# Side-chain replacements in a nanobody against ClpS

The nanobody covers a largely helical surface of ClpS, the ATP-dependent Clp protease adapter protein from Desulfotalea psychrophila. This surface combines a hydrophobic patch with acidic and amide side chains. All structures and binding outcomes here are computational estimates, and none has been measured.

Target sequence: MTEDKQQSDSATIDDIETREPPMYRVLIHNDDYTSMDFVVAILMQIFSKTEAVAEEIMLTVHSSEVGVAGLYTHEIAETKVAIVHQLAEQNEFPLRCSLEKE

Starting nanobody: QGQLVESGGGLVQPGGSLRLSCADAGDSSSAYDEAWYRQAPGKERELVARISFRGGTNYADFVKGRFTISRDNAKSTLYLQMNSLKPEDTAMYYCARHDVLGGPTEENAYWGQGTRVTVSA

The predicted pose of the binder on its target:
């Protein structure tokens, strides 16, 4: 009769609040109604991209249905998604962003 | 936010040319679409030409290739080159800016004071 002693007291290093927090990708999704200019403006002003990089991301969204707008901590990513949705609604665009844990 | 200042209007004969300028006395890092509008006496203000912050242009049908909108980013100046002018082009001409993130309507634009163009023999 043999019993294995299991260690159940290990915490992963990445769960400690004093370590690096989990990071999230903000995704921008394609639709048929949001203007390309609006997407580029969002990427420049909300996600701090240069115009050249914003245009590359916008073209990727158009061709591949999704693009990565940036990488942030959870609270910052949620805030940026909320801001984008508010601006899109004010401009009568159906633009959507989402989060994806890295 | 700065003030938009138009210049270059004046009196010109039919078939003549004018170049309108619109300078922004203050600068902004926001993405703006820019446009020229005109208003003749007794008529509603109408779009003449638009240029997006990415450089795409759009013209009213009555322009018919006679006018060209352009921008010099180094000088923060918007232009309207007006060729083959006709008496019906007589109007006050206004430049306007619309913040791309500021909403869908021209009500979110800010305007210059206008410059007068008169086309007559």
């Amino acid at each position: 009769m043999t019993e294995d002693k299991q260690q159940s007291d290990s915490a992963t290093i990445d769960d400690i609040e004093t370590r690096e927090p989990p990071m999230y990708r903000v995704l921008i999704h394609n639709d048929d109604y949001t203007s390309m200019d609006f997407v580029v403006a969002i990427l420049m002003q909300i996600f701090s991209k240069t115009e050249a990089v914003a245009e590359e991301i916008m073209l990727t969204v158009h061709s591949s249905e999704v693009g990565v707008a940036g990488l942030y901590t959870h609270e910052i990513a949620e805030t940026k998604v909320a801001i984008v949705h508010q601006l899109a609604e004010q401009n009568e665009f159906p633009l959507r962003c989402s989060l994806e844990k890295e | 936010q700065g003030q938009l200042v138009e210049s270059g209007g004046g009196l010109v004969q039919p078939g003549g040319s004018l170049r309108l300028s619109c300078a922004d006395a203050g600068d902004s890092s926001s993405a703006y679409d820019e446009a020229w509008y005109r208003q003749a006496p007794g008529k509603e203000r109408e779009l003449v030409a638009r240029i997006s912050f990415r450089g795409g242009t759009n013209y009213a049908d009555f322009v018919k290739g006679r006018f060209t909108i352009s921008r010099d980013n180094a000088k923060s100046t918007l232009y309207l080159q007006m060729n083959s002018l006709k008496p019906e082009d007589t109007a006050m001409y206004y430049c306007a800016r619309h913040d791309v993130l500021g909403g869908p309507t021209e009500e979110n634009a800010y305007w210059g004071q206008g410059t007068r163009v008169t086309v007559s023999a």

Numbering is sequential along each chain and follows no antibody scheme. In the starting nanobody's CDR2 loop, Phe53 rests on target Asp37, Val40 and Ala41, while Arg54 forms salt bridges with target Asp37 and Glu55. In CDR3, Val100 and Leu101 cover target Phe38 and Ala41. Each design is made from, and compared with, the best so far, called the working design.

## Ser52Arg/Phe53Arg/Leu101Asn

Q: What do two arginines in CDR2 and an asparagine in CDR3 do?

A: They are predicted to destabilize the complex greatly, and the starting design stays. Ser52 only grazes the target, but Phe53 covers target Val40 and Ala41, and Leu101 contacts target Phe38, Ala41, Ile42, Gln45 and Leu87. Polar side chains probably suit this mostly nonpolar patch poorly, although the new design has no reliable pose to inspect.

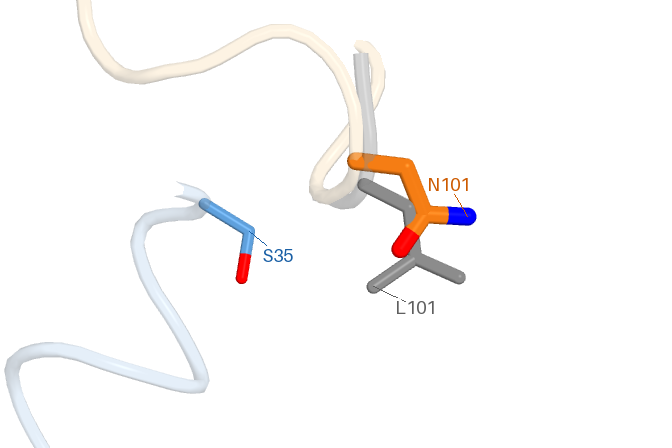
Leu101Asn is shown near target Ser35, with the old binder laid onto the new pose, the old side chain gray, the new one orange and the target blue. These views use one predicted model apiece and draw its polar contacts as dashes; the text goes by what most predictions agree on, which may be fewer bonds.

## Ala31Val/Phe53Pro/Val100Trp

Q: How does one replacement in each CDR fare?

A: Predicted affinity is much lower, and none is kept. The nanobody cannot be placed with confidence. Proline removes the Phe53 ring and constrains the backbone, while tryptophan may crowd target Phe38 and Ala41 where Val100 fits. Either could contribute.

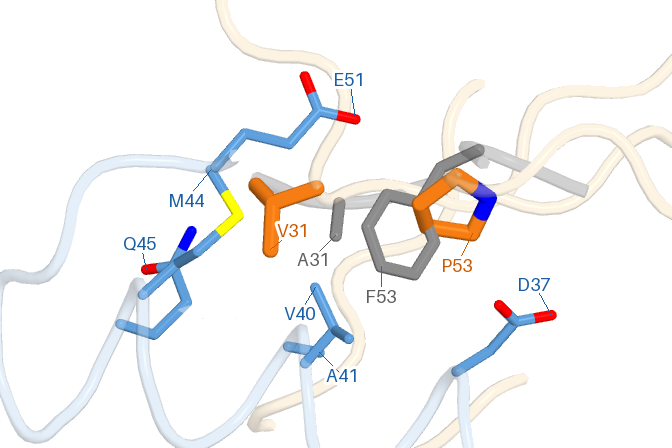
Phe53Pro and Ala31Val appear with target Asp37, Val40, Ala41 and Gln45.

## Ser30Asp/Ala31Val/Ser52Thr

Q: What follows from modestly enlarging these CDR1 and CDR2 residues?

A: The set is predicted to stabilize the complex and becomes the working design. Ala31 only brushes target Ala41 and Gln45, whereas Val31 packs against both. Asp30 and Thr52 keep their predecessors' faint contacts with target Gln45 and Asp37, respectively. Valine plausibly fills a small gap, but its effect is not isolated.

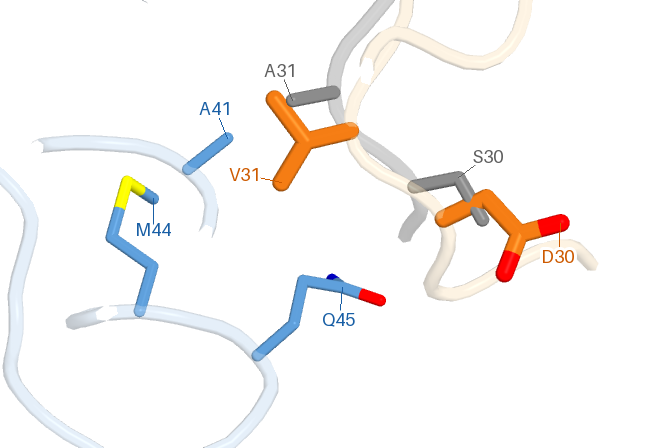
Ala31Val and Ser30Asp appear with target Ala41, Met44 and Gln45.

## Ser29Phe/Val31Leu/Gly103Pro

Q: What about more bulk in CDR1 and a proline in CDR3?

A: This is predicted to be strongly deleterious and is dropped. The backbone hydrogen bonds from Ser29 to target Gln45 and from Gly103 to target Asn91 disappear. Leu31 adds contact with target Met44, but Val100 leaves target Ala41. The loops may sit less well overall, with no single replacement clearly responsible.

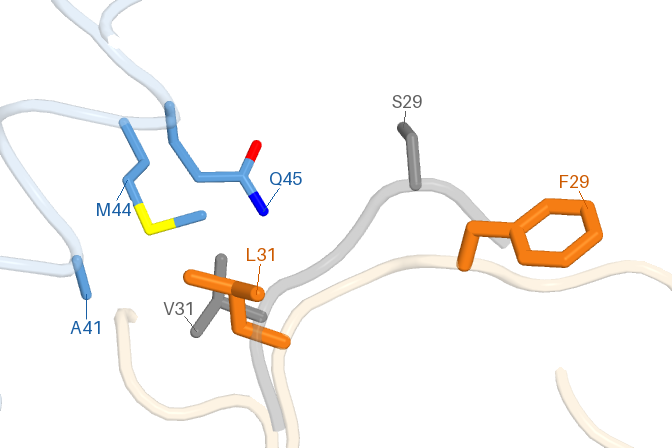
Val31Leu and Ser29Phe appear with target Ala41, Met44 and Gln45.

## Tyr32Thr/Asp99Asn

Q: What happens when CDR1 loses a ring and CDR3 a negative charge?

A: Predicted affinity is higher, and both replacements are carried forward. Neither position steadily touches the target before or after, so the effect is probably indirect. Binder Asp30 gains a hydrogen bond to target Gln45, Val100 settles against target Phe38, and binder Asp33 no longer lies close to the like-charged target Asp37.

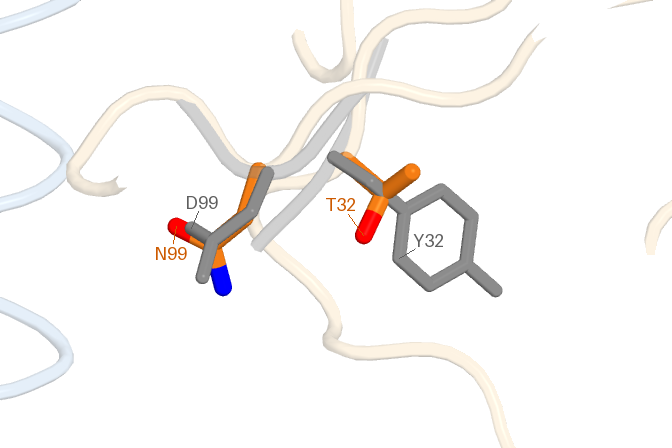
Tyr32Thr and Asp99Asn are shown, with no target residue close enough to draw.

## Asp30Ser/Glu34Met/Pro104Tyr

Q: How does removing two CDR1 acids while adding a CDR3 tyrosine turn out?

A: Predicted affinity is far lower, so the working design stands. Asp30 lies against target Met44 and hydrogen-bonds to target Gln45, whereas Ser30 only skims the latter. Met34 and Tyr104 make no lasting contact. Binder Asp33 again approaches target Asp37 and Val100 leaves target Phe38, so several small losses may add up.

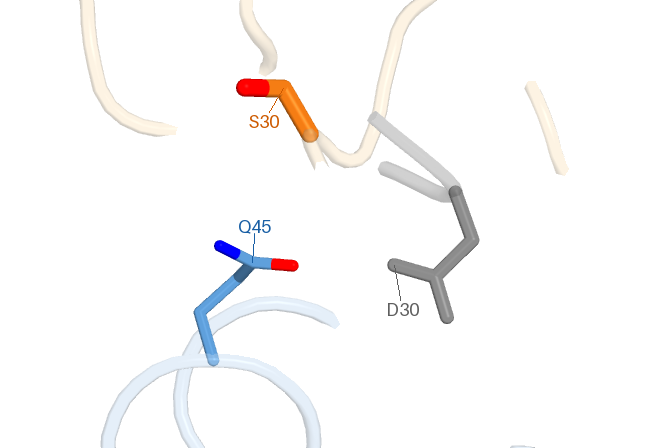
Asp30Ser appears with target Gln45, the old binder laid onto the new pose.

## Val31Ile/Phe53His/Arg54Leu

Q: What do isoleucine in CDR1 and histidine and leucine in CDR2 do?

A: They are predicted to destabilize the complex severely and are discarded. No dependable pose emerges. Leucine cannot form Arg54's salt bridges to target Asp37 and Glu55, and histidine offers target Val40 and Ala41 a more polar ring. Both are plausible costs.

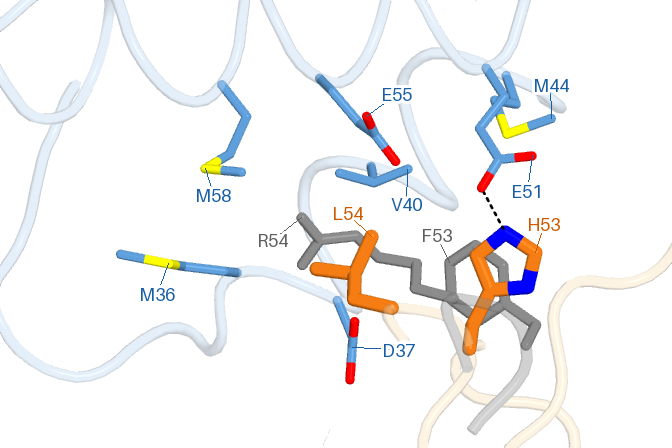
Arg54Leu and Phe53His appear with target Asp37, Val40, Glu51 and Glu55.

## Phe53His/Arg54Phe/Pro104Arg

Q: What if CDR2 carries two rings and CDR3 gains an arginine?

A: The combination is predicted to be highly deleterious and is not kept. His53 trades the old packing for hydrogen bonds to target Glu51 and Glu55. Phe54 contacts target Met36, Val40 and Met58, and Arg104 pairs with target Asp37. These contacts apparently cannot offset losing the Arg54 salt bridges and CDR1 contacts with target Met44 and Gln45.

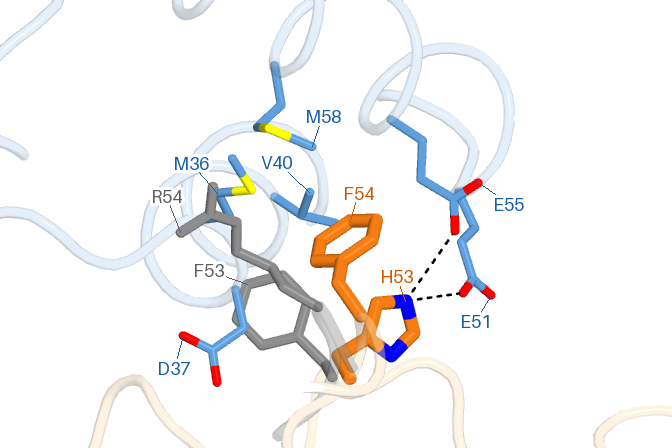
Arg54Phe and Phe53His appear with target Met36, Asp37, Glu51 and Glu55, the old binder laid onto the new pose.

## Arg54Ile/Gly103Thr

Q: How do beta-branched residues fare at these CDR2 and CDR3 positions?

A: Predicted affinity is much lower, and the pair is dropped. Isoleucine leaves target Asp37 and Glu55 without their positive partner, while threonine may distort the backbone where Gly103 bonds to target Asn91. The pose is too uncertain to confirm either explanation.

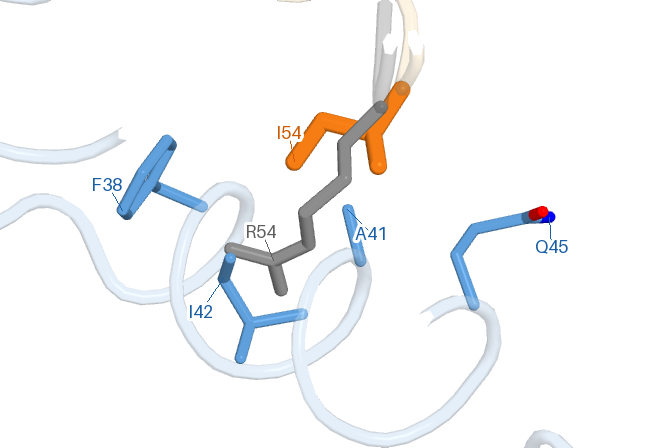
Arg54Ile appears with target Phe38, Ala41, Ile42 and Gln45, the old binder laid onto the new pose.

## Asp30Thr/Val31Met/Arg54Asn

Q: What comes of a neutral amide in CDR2 alongside two CDR1 replacements?

A: The set is predicted to destabilize the complex greatly and is left behind. Asn54 touches target Glu51 and hydrogen-bonds to target Glu55, probably a poor substitute for salt bridges. Thr30 loses the hydrogen bond to target Gln45, Met31 no longer packs against that residue, and Leu101 leaves target Leu87.

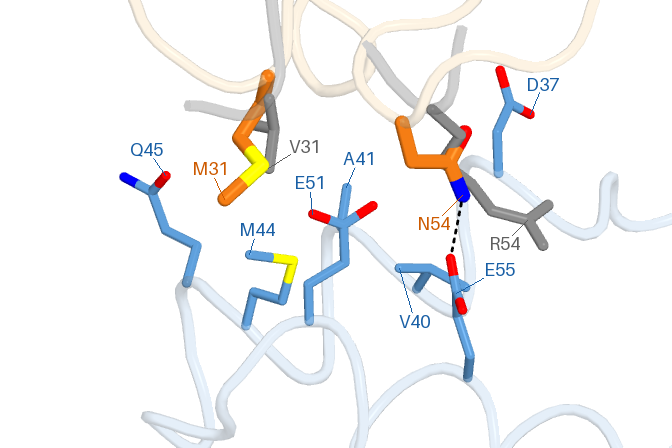
Arg54Asn and Val31Met appear with target Ala41, Met44, Glu51 and Glu55.

## Asp30Leu/Thr52Tyr/Arg54Tyr

Q: What do a CDR1 leucine and two CDR2 tyrosines do?

A: Predicted affinity is far lower, and the working design stays. The nanobody adopts a different pose. Leu30 meets target Ile46, Tyr52 reaches target Asn91 and Glu92, and Tyr54 lies among target residues including Asp37, Phe38 and Phe93. The shift suggests that Arg54's charge pairing may help orient the binder.

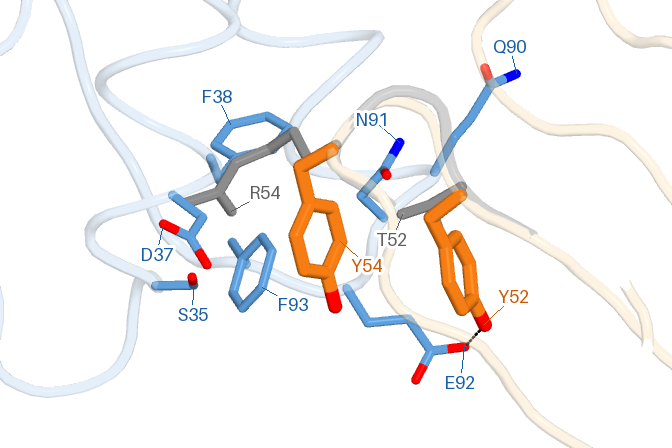
Arg54Tyr and Thr52Tyr appear with target Phe38, Asn91, Glu92 and Phe93, the old binder laid onto the new pose.

## Gly102Leu/Gly103Pro

Q: What happens when two adjacent CDR3 glycines are replaced?

A: The pair is predicted to be roughly neutral, leaving the working design unchanged. Leu102 hardly touches the target, and Pro103 exchanges a backbone hydrogen bond to target Asn91 for packing against target Gln90. Phe53 gains contact with target Met44 and Leu101 with target Ile46, while Val100 leaves target Phe38. Gains and losses seem to balance.

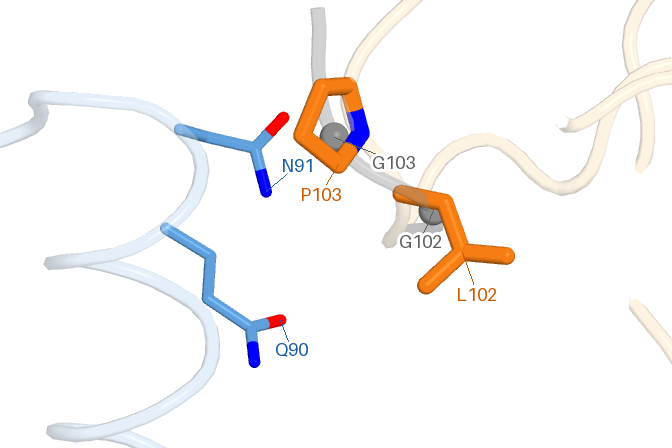
Gly103Pro and Gly102Leu appear with target Gln90 and Asn91.

## Ser28Ile/Glu34Met/Ala109Tyr

Q: How do two nonpolar CDR1 residues and a CDR3 tyrosine fare?

A: Predicted affinity is about the same, and they are not adopted. None of these positions has a steady target contact before or after. The hydrogen bond from Asp30 to target Gln45 disappears, which suggests it is dispensable.

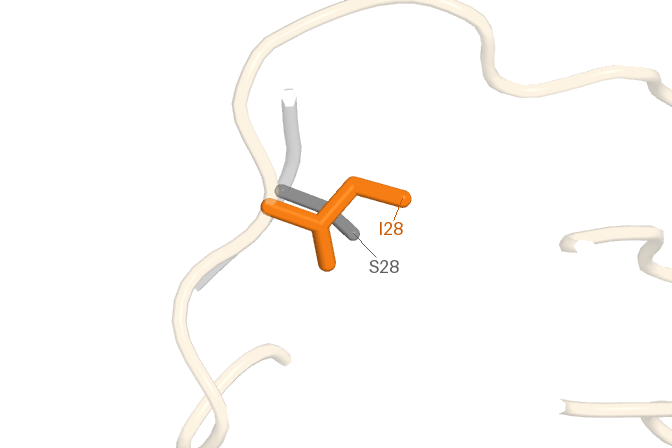
Ser28Ile is shown, with no target residue close enough to draw.

## Ser29Phe/Asp30Ser/Gly102Glu

Q: What if CDR1 gains a ring and loses an acid while CDR3 gains an acid?

A: This is predicted to be deleterious and is dropped. Phe29 makes no steady contact, Ser30 only grazes target Met44, and Glu102, like glycine, just brushes target Asn91. Val31 loses its packing against target Met44 and Gln45, so a looser CDR1 may explain the decline.

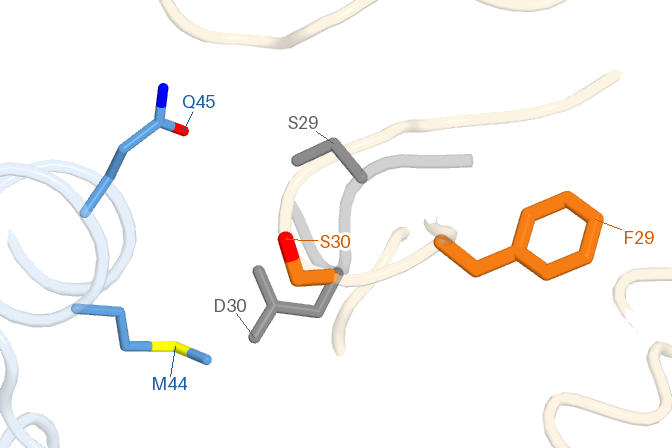
Asp30Ser and Ser29Phe appear with target Met44 and Gln45.

## Gly102Leu/Gly103Pro/Ala109Ile

Q: How does the leucine and proline pair behave with isoleucine farther along CDR3?

A: Predicted affinity is slightly higher, and this becomes the working design. Pro103 rests on target Gln90 and Asn91 in place of glycine's hydrogen bond, while Leu102 stays peripheral. Asp30 loses its bond to target Gln45, and Val100 leaves target Phe38. Only Ile109 distinguishes this design from the neutral pair. It has no steady target contact, so any small benefit is presumably indirect.

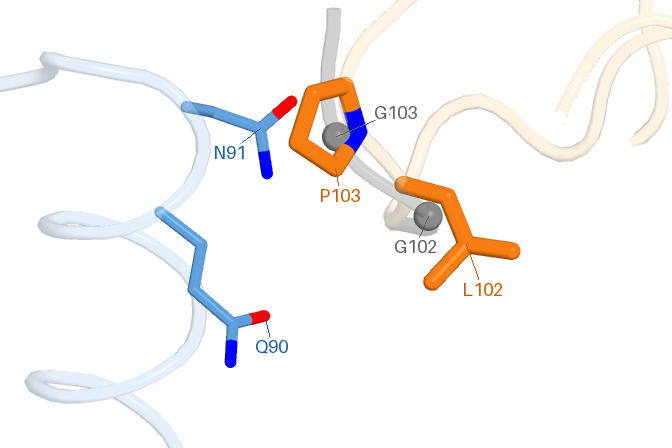
Gly103Pro and Gly102Leu are shown beside target Gln90 and Asn91.

## Asp30Ser/Asn99Asp/Ile109Ala

Q: What does restoring three starting residues in CDR1 and CDR3 do?

A: It is predicted to destabilize the complex, so the working design stands. Position 30 touches the target only lightly, and positions 99 and 109 have no steady contact in either form. Their own contacts explain little, but Val31 loses packing against target Ala41 and Pro103 against target Asn91, suggesting shifted loops.

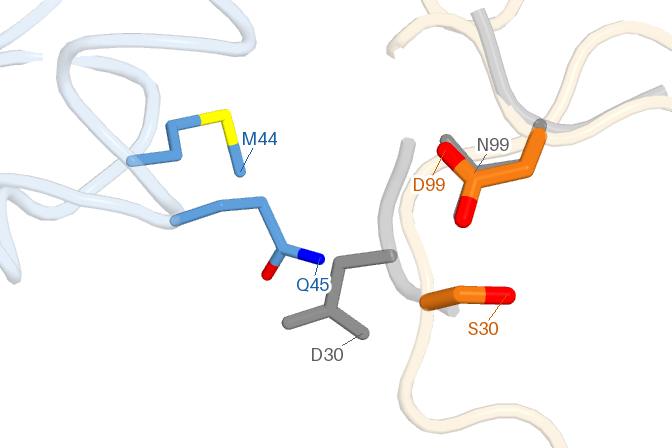
Asp30Ser and Asn99Asp appear with target Met44 and Gln45.

## Ser28Thr/Gly56Ser/Leu102Arg

Q: What about small changes in CDR1 and CDR2 with a positive charge in CDR3?

A: They are predicted to be about neutral and are not kept. Positions 28 and 56 still lack steady contacts, and Arg102 only skims target Gln90 and Asn91. Such marginal sites probably tolerate varied chemistry.

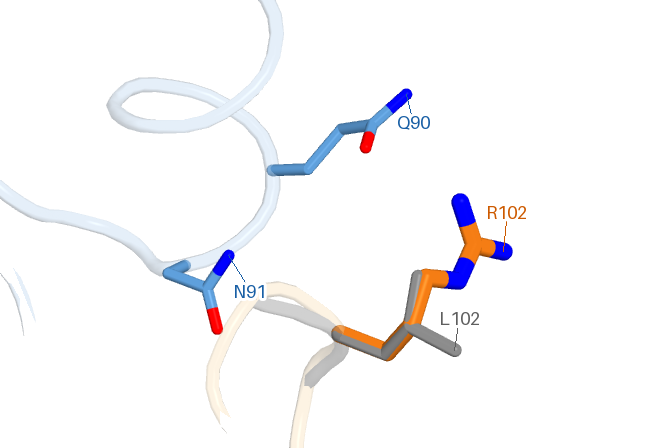
Leu102Arg appears with target Gln90 and Asn91.

## Asp30Arg/Leu102Glu/Pro104Tyr

Q: What follows from reversing a CDR1 charge alongside two CDR3 replacements?

A: Predicted affinity is essentially unchanged, and the working design stays. Arg30 lies against target Met44 and hydrogen-bonds to its backbone, while Glu102 and Tyr104 make little or no contact. Ser29 gains a hydrogen bond to target Gln45. Lost packing of Val31 on target Gln45 and Pro103 on target Asn91 may cancel these gains.

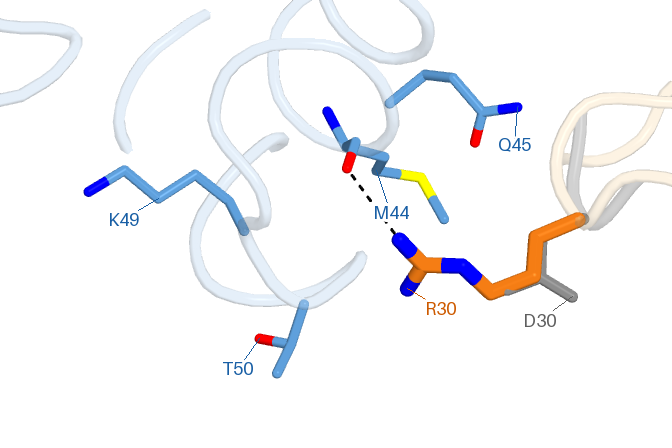
Asp30Arg appears with target Met44, Gln45, Lys49 and Thr50.

## The resulting nanobody

The best design carries Ser30Asp/Ala31Val/Tyr32Thr/Ser52Thr/Asp99Asn/Gly102Leu/Gly103Pro/Ala109Ile. Its predicted affinity is far higher than the starting design's, and its interface is modelled with confidence.

Final sequence: QGQLVESGGGLVQPGGSLRLSCADAGDSSDVTDEAWYRQAPGKERELVARITFRGGTNYADFVKGRFTISRDNAKSTLYLQMNSLKPEDTAMYYCARHNVLLPPTEENIYWGQGTRVTVSA

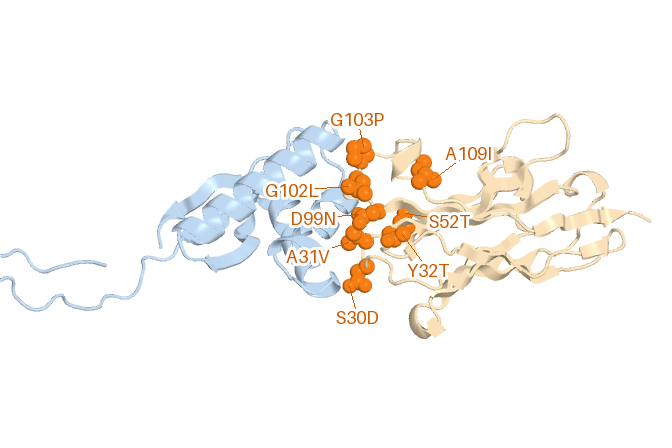
The whole final complex shows the target in pale blue and the binder in pale orange, with side chains that differ from the start as orange spheres.

## What ClpS wants from a binder

The predictions favor hydrophobic packing at the center: Phe53 against target Asp37, Val40 and Ala41, and Leu101 against target Phe38, Ala41, Ile42 and Gln45, with its backbone bonded to target Asn91. Beside these, they favor the long, positive Arg54, which bridges target Asp37 and Glu55.

At the edges, they favor a compact Val31 on target Ala41, Met44 and Gln45, and accept Pro103 on target Gln90 and Asn91. Binder position 102 tolerates varied side chains, while Thr32 and Asn99 together appear to help indirectly. Binder Asp33 near target Asp37 remains a possible source of repulsion.

The predictions argue against replacing Phe53, Arg54 or Leu101, enlarging Val31, or placing phenylalanine at binder position 29 or serine at 30. Each of those changes comes with other replacements, so its individual cost remains uncertain.